User: The target is a bacterial HEAT repeat domain-containing protein, possibly just one domain: MRRAVTEGLRIWTSRDYFKQHPEIAVQLLSKLNDDESEYVRKSVGNALKDISKKHEKLVINELEQWDLSKKTINQVYKYAMKYIQKKGGHAL

The starting nanobody is: QLQLVESGGGLVQAGGSMRLSCAASRNAGVYVVGWHRQAPGKQRELVAKIFFDKIDYADSVKGRFTISRDNTKNTVYLQMNSLKVEDTAVYYCAAGLYDEEWDYWGQGTQVTVSS

Folding the sequences together gives this model.
């Protein structure tokens, strides 16, 4: 169930409602950042990464609040930051 | 608001080592984090900066200082080895979204290197 919800959110984010309301998408995805399923965590991270391509500060403001002492959350954080990290936008 | 608190400064003899810590109130990994220093009568200068796997050092400290980060503790470190009297300064931790745009600053910690 959570896998299907996460994939649905990712598809939704690339389409209609969540494109217009990315702040809602980020809030929903963030609630799953400590999910027990690695598949769900990867899907959450990749969805946040995709959102960050057009909503960098929104995603950064959320990720700033995350507790990376939990390995599960840290994993999602690393996926979520891949676009920003690759572009070097903060360092350059 | 992101808050940064430096610790670990003090008195050390030349040739010695010291590690500074910069504790962040939130996940500072989303920022470029840098150590700066200001010696008496001199301008503040960047010593080292880190963002993910990208690290840069001032020429004056290369090979002697190492910046590192522990995301599990929201802490950035500056390991200072082979200290010289010229390293005497107030050391500041700073963070910003973009390189050389330092939005958040700590209060500073004094490092004094005695000969």
């Amino acid at each position: 169930m959570r896998r299907a919800v996460t994939e649905g959110l990712r598809i939704w984010t690339s389409r209609d409602y969540f494109k217009q309301h990315p702040e809602i998408a980020v809030q929903l995805l963030s609630k799953l950042n400590d999910d027990e399923s690695e598949y769900v965590r990867k899907s959450v991270g990749n969805a946040l990464k995709d959102i960050s391509k057009k909503h960098e500060k929104l995603v950064i403001n959320e990720l700033e609040q995350w507790d990376l002492s939990k390995k599960t959350i840290n994993q999602v954080y690393k996926y979520a930051m891949k676009y920003i990290q690759k572009k070097g936008g903060h360092a350059l | 608001q992101l808050q940064l608190v430096e610790s670990g400064g003090g008195l050390v003899q030349a040739g010695g080592s010291m590690r500074l810590s910069c504790a962040a109130s939130r996940n500072a990994g989303v920022y470029v984090v840098g150590w700066h220093r200001q010696a008496p009568g001199k301008q503040r200068e960047l010593v080292a900066k880190i963002f993910f796997d990208k690290i840069d050092y001032a020429d004056s400290v290369k090979g002697r200082f190492t910046i590192s980060r522990d995301n599990t503790k929201n802490t950035v470190y500056l390991q200072m080895n082979s200290l010289k009297v010229e390293d005497t300064a107030v050391y500041y931790c700073a963070a910003g979204l973009y390189d050389e745009e330092w939005d958040y600053w700590g209060q500073g910690t004094q490092v004094t290197v005695s000969s």

Where does it sit?

Advisor: Mostly against helices. CDR1 lies on target I60, L63, E64, L68, Y77 and M81, CDR2 reaches target Y77, M81, Q85 and H90, and CDR3 meets target I60, H90 and A91. Numbering is sequential along each chain, not by an antibody scheme. Every structure and binding verdict here is computed, not measured.

User: What does Y98->R do in the first trial?

Advisor: Binder Y98, in CDR3, only grazes target E56 and H90. The replacement is predicted to be helpful, and this variant becomes the working design. R98 has no lasting contact with the target, so the contacts do not explain the gain.

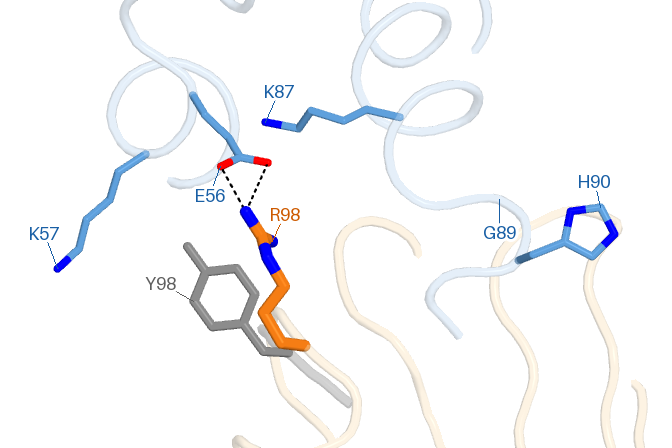
Y98->R, with the old side chain gray, the new one orange, and target E56, K57, K87, G89 and H90 blue. The close-ups each come from a single predicted structure, whose polar contacts are dashed; the text goes by what most predictions agree on, which may be fewer bonds.

User: What about K54->Y?

Advisor: Binder K54, in CDR2, just brushes target G89. The change is predicted to be harmless but no real gain, so it is not kept. Y54 rests against target G89 and L92, and binder F51 picks up target G88. Extra contact with this loop apparently adds little.

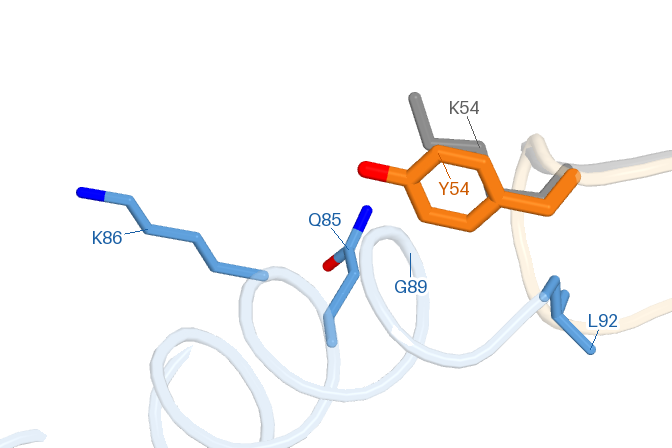
K54->Y beside target Q85, K86, G89 and L92.

User: And G29->L/L97->M together?

Advisor: Binder G29, in CDR1, hydrogen-bonds through its backbone to target Y77, while L97 in CDR3 leans on target I60. This is a far poorer predicted binder. L29 keeps the bond and presses against target L68 and Y77, and M97 shifts to target E56 and K57. Binder Y31 gains target I60, while framework N71 loses target L68. Leucine may crowd the loop, or methionine may forfeit useful hydrophobic contact; the trial cannot separate them.

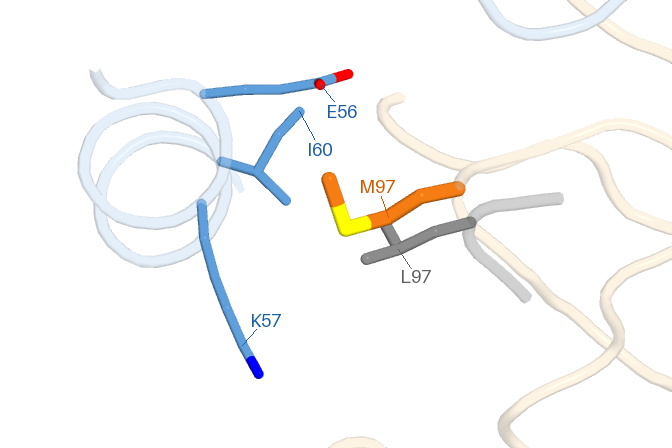
L97->M with target E56, K57 and I60.

User: How does F51->N/R98->Y fare?

Advisor: In the working design, CDR2's F51 lies against target M81, I84 and Q85, and binder R98 has no stable partner. The pair is predicted to be very harmful, leaving no reliable placement on the target. Restoring tyrosine undoes the earlier replacement, and a small polar asparagine probably suits the greasy methionine and isoleucine poorly.

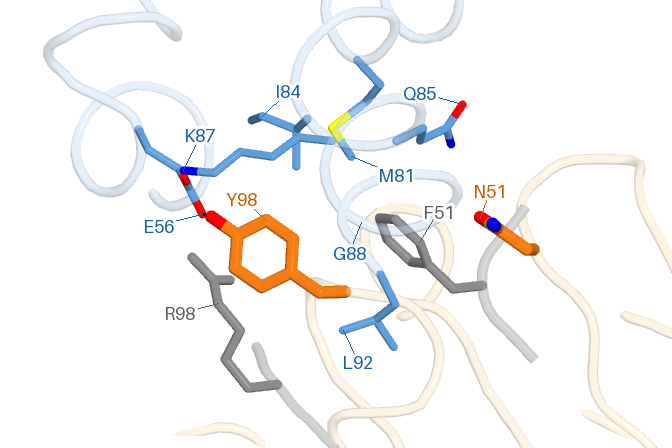
F51->N/R98->Y with target residues including E56, M81, I84 and Q85.

User: What happens with F52->R/K54->Y?

Advisor: Binder F52, in CDR2, covers target Y77, M81 and Q85, while binder K54 skims target G89. Predicted binding is far poorer, and the position of the nanobody is uncertain. Since K54->Y alone is tolerated, suspicion falls on the arginine, which would bring charge to a largely hydrophobic patch.

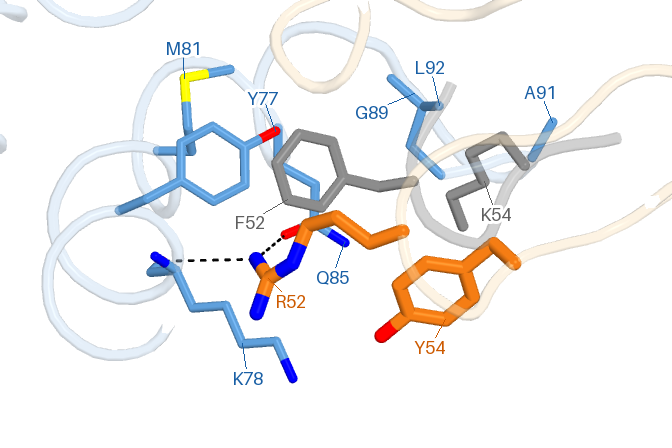
F52->R/K54->Y near target Y77, M81, Q85 and G89.

User: And D53->N by itself?

Advisor: Binder D53, in CDR2, makes only glancing contact with target Q85. The replacement is predicted to be strongly harmful, and no dependable pose emerges. Asparagine keeps the size but removes the charge, so aspartate may support the loop's shape or offer longer-range attraction. Its direct contacts do not account for the loss.

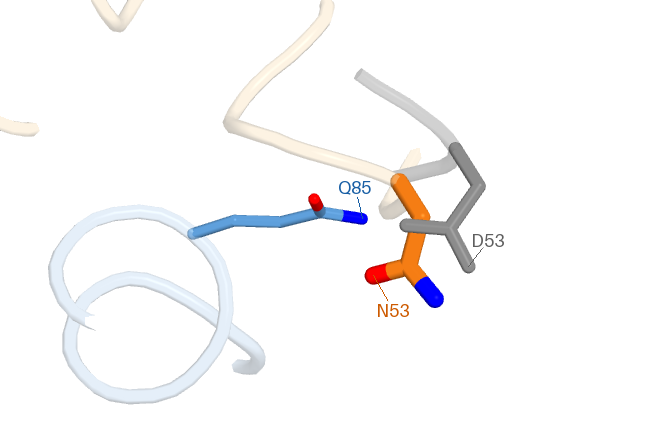
D53->N laid onto the working design's pose, beside target Q85.

User: What does R98->T do?

Advisor: Binder R98 holds nothing on the target consistently. Threonine gives a poorer predicted binder, so arginine stays. The nanobody adopts a different pose, in which T98 hydrogen-bonds to target N74 and sits against target N74 and Y77. Those contacts belong to another, apparently less favorable arrangement, so they are not simply additions to the old interface.

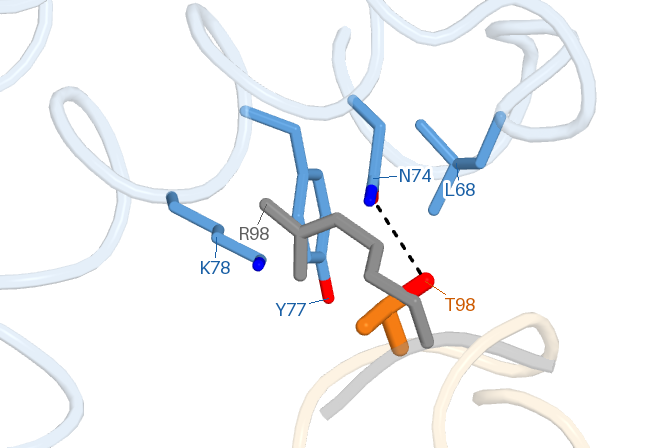
R98->T with the old binder laid onto the new pose, near target L68, N74, Y77 and K78.

User: How about V30->I/F52->L?

Advisor: Binder V30, in CDR1, nestles among target I60, L63, E64 and M81, and binder F52 meets target Y77, M81 and Q85. Together the replacements are predicted to do great harm, with no trustworthy complex to inspect. Both preserve hydrophobic character, which suggests that shape matters too at one or both positions.

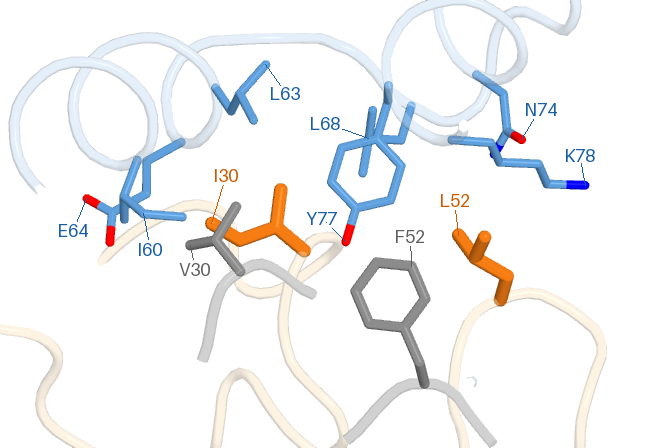
V30->I/F52->L with target residues including I60, L63, E64 and Y77.

User: And G29->I/F52->L?

Advisor: Both binder residues engage target Y77, G29 by its backbone hydrogen bond and F52 by packing that extends to target M81 and Q85. The variant is a much poorer predicted binder and cannot be placed with confidence. A branched side chain may strain the glycine position, and leucine lacks the aromatic face, but either could be responsible.

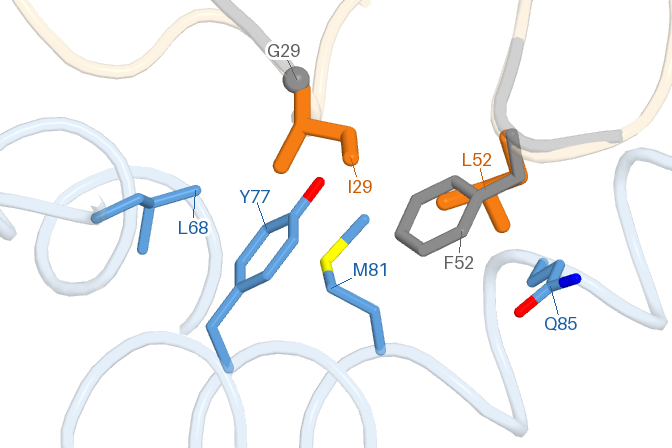
G29->I/F52->L overlaid on the working design's pose, with target L68, Y77, M81 and Q85.

User: What comes of Y31->G/R98->K?

Advisor: Binder Y31, in CDR1, touches and hydrogen-bonds to target E64; binder R98 has no regular contact. This pair is predicted to be severely harmful, and the pose is unresolved. Lysine retains the positive charge, whereas glycine removes a whole side chain and loosens the backbone. That makes Y31->G the likelier cause, though it is not isolated.

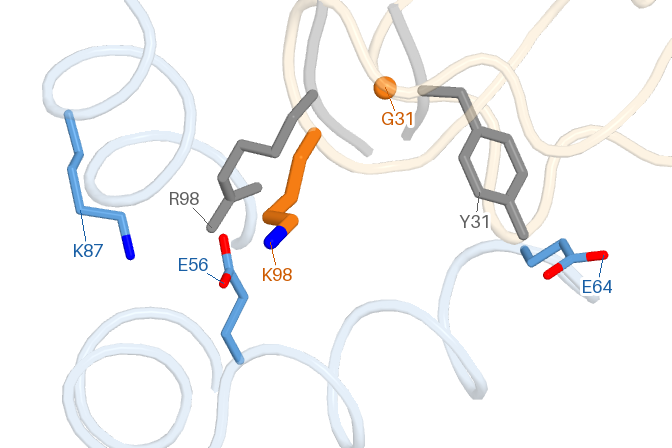
Y31->G/R98->K set on the working design's pose, with target E56, E64 and K87.

User: What about N27->M?

Advisor: Binder N27, in CDR1, hydrogen-bonds to the backbone of target L63, shares a backbone-to-backbone bond with target E64, and lies against target E64 and L68. Methionine makes a far poorer predicted binder, without a convincing pose. Its side chain cannot donate a hydrogen bond as the amide can, so the loop probably loses an anchor.

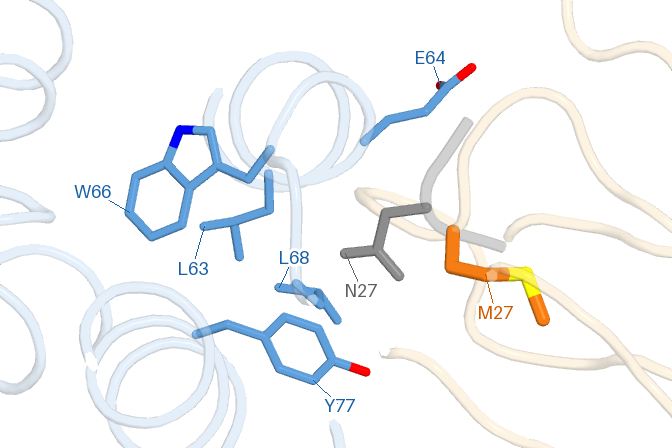
N27->M laid onto the working design's pose, among target L63, E64, W66, L68 and Y77.

User: And F51->V?

Advisor: The ring of binder F51 spans target M81, I84 and Q85. Valine is predicted to be very harmful, and no clear binding arrangement remains. As a lone replacement, it implicates this position directly: being hydrophobic seems insufficient without phenylalanine's reach and breadth.

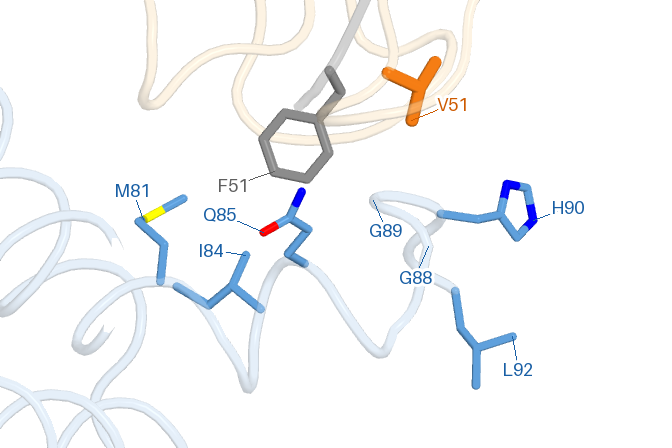
F51->V with target residues including M81, I84 and Q85.

User: How does V30->W/F51->T turn out?

Advisor: Binder V30 fits between target I60, L63, E64 and M81, and binder F51 contacts target M81, I84 and Q85. The result is a much poorer predicted binder with no settled placement. Tryptophan may overfill the valine's space, but threonine resembles the valine just tried at binder position 51 in size and could explain the loss alone.

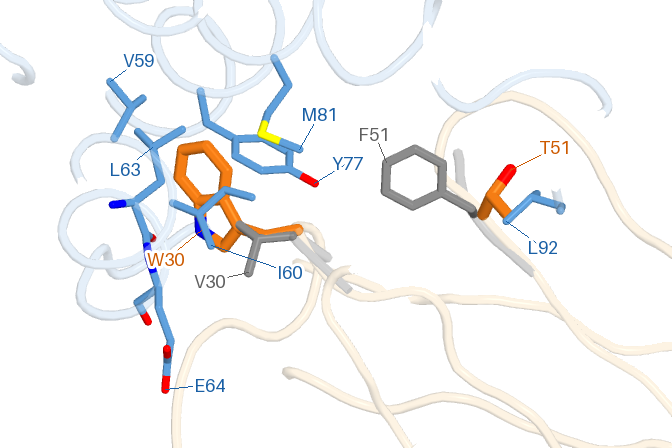
V30->W/F51->T overlaid on the working design's pose, near target I60, L63, E64 and M81.

User: What does F52->L/E101->D do?

Advisor: Binder F52 rests on target Y77, M81 and Q85, while E101 in CDR3 has no persistent target contact. The combination is predicted to be strongly harmful. L52 still reaches the same three residues, D101 stays unengaged, and binder D56 gains target L92, so the contacts offer no clear explanation. All three variants carrying F52->L fare badly, which points toward the aromatic ring, although each includes a second replacement.

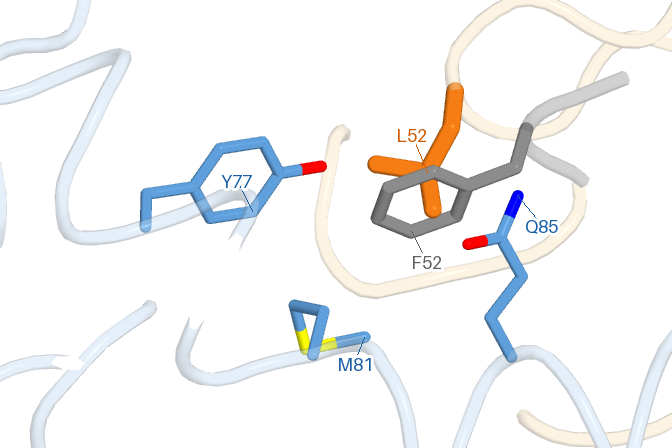
F52->L against target Y77, M81 and Q85.

User: What happens with R26->L/L97->R?

Advisor: In the working design, CDR1's R26 lies against target E64, and binder L97 against target I60. This is a better predicted binder and becomes the working design. L26 and R97 keep those respective partners, though R97 comes near the like charge of target K57. Binder Y31 moves its packing from target E64 to I60 while retaining its hydrogen bond. Arginine's long hydrocarbon stem may stand in for leucine, and the Y31 shift may improve the fit, but neither replacement can be credited separately.

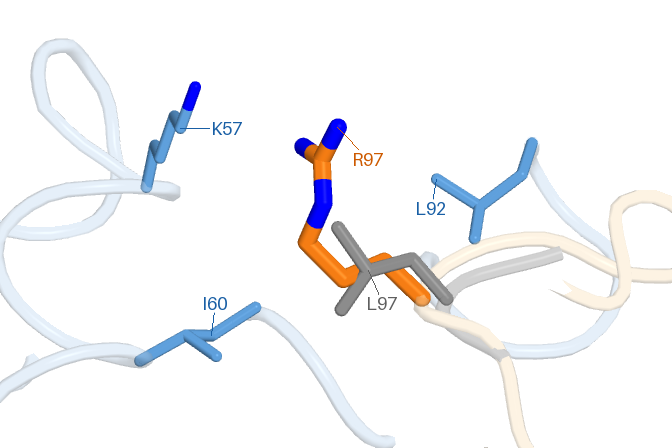
L97->R with target K57, I60 and L92.

User: And F52->T/D53->L?

Advisor: Binder F52 contacts target Y77, M81 and Q85, the last of which binder D53 grazes. These replacements are predicted to be very harmful and are not kept. T52 retains only target Q85, L53 scarcely reaches it, and binder Y31 slips from target I60 back to E64. Uncovering the hydrophobic patch is a plausible cause, as is losing the aspartate, given the D53->N result.

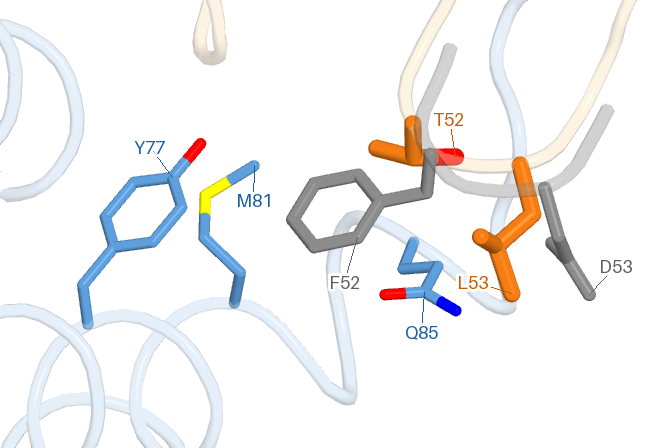
F52->T/D53->L beside target Y77, M81 and Q85.

User: Which design comes out best overall?

Advisor: The one carrying R26->L/L97->R/Y98->R: QLQLVESGGGLVQAGGSMRLSCAASLNAGVYVVGWHRQAPGKQRELVAKIFFDKIDYADSVKGRFTISRDNTKNTVYLQMNSLKVEDTAVYYCAAGRRDEEWDYWGQGTQVTVSS

It is a far better predicted binder than the start, with moderate confidence in the modelled interface. In that complex, binder K54 touches and hydrogen-bonds to target H90, and binder D99 forms a backbone-to-backbone bond with target G89.

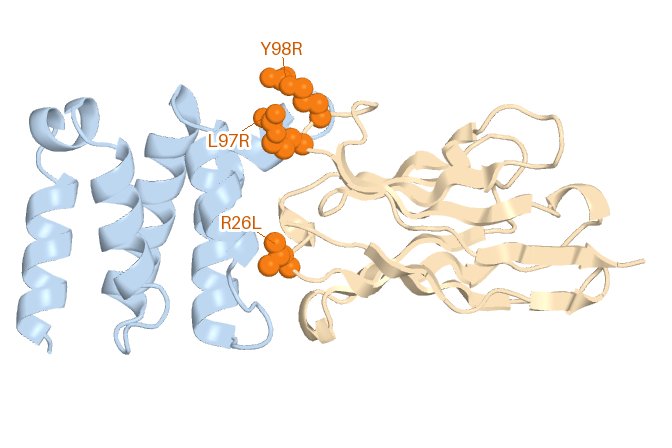
The whole final complex, with the target pale blue, the binder pale orange and side chains that differ from the start as orange spheres.

User: So what does this target want from a binder?

Advisor: The predictions favor close hydrophobic coverage of its helices, held by hydrogen bonds. In CDR2, that means aromatic F51 over target M81 and I84, and probably aromatic F52 over target Y77 and M81, with acidic D53 beside them in the binder. In CDR1, it means the N27 amide at the backbone of target L63. Paired replacements suggest, less firmly, keeping the binder's tiny G29, compact V30 and Y31 with its bond to target E64.

The predictions also favor binder L26 and R97 as a pair, and R98 for reasons the contacts leave open, while binder position 54 accepts lysine or tyrosine. They argue against shrinking either phenylalanine or making it polar, neutralizing binder D53, trading binder N27 for a nonpolar side chain, or assuming that added contacts mean better predicted binding.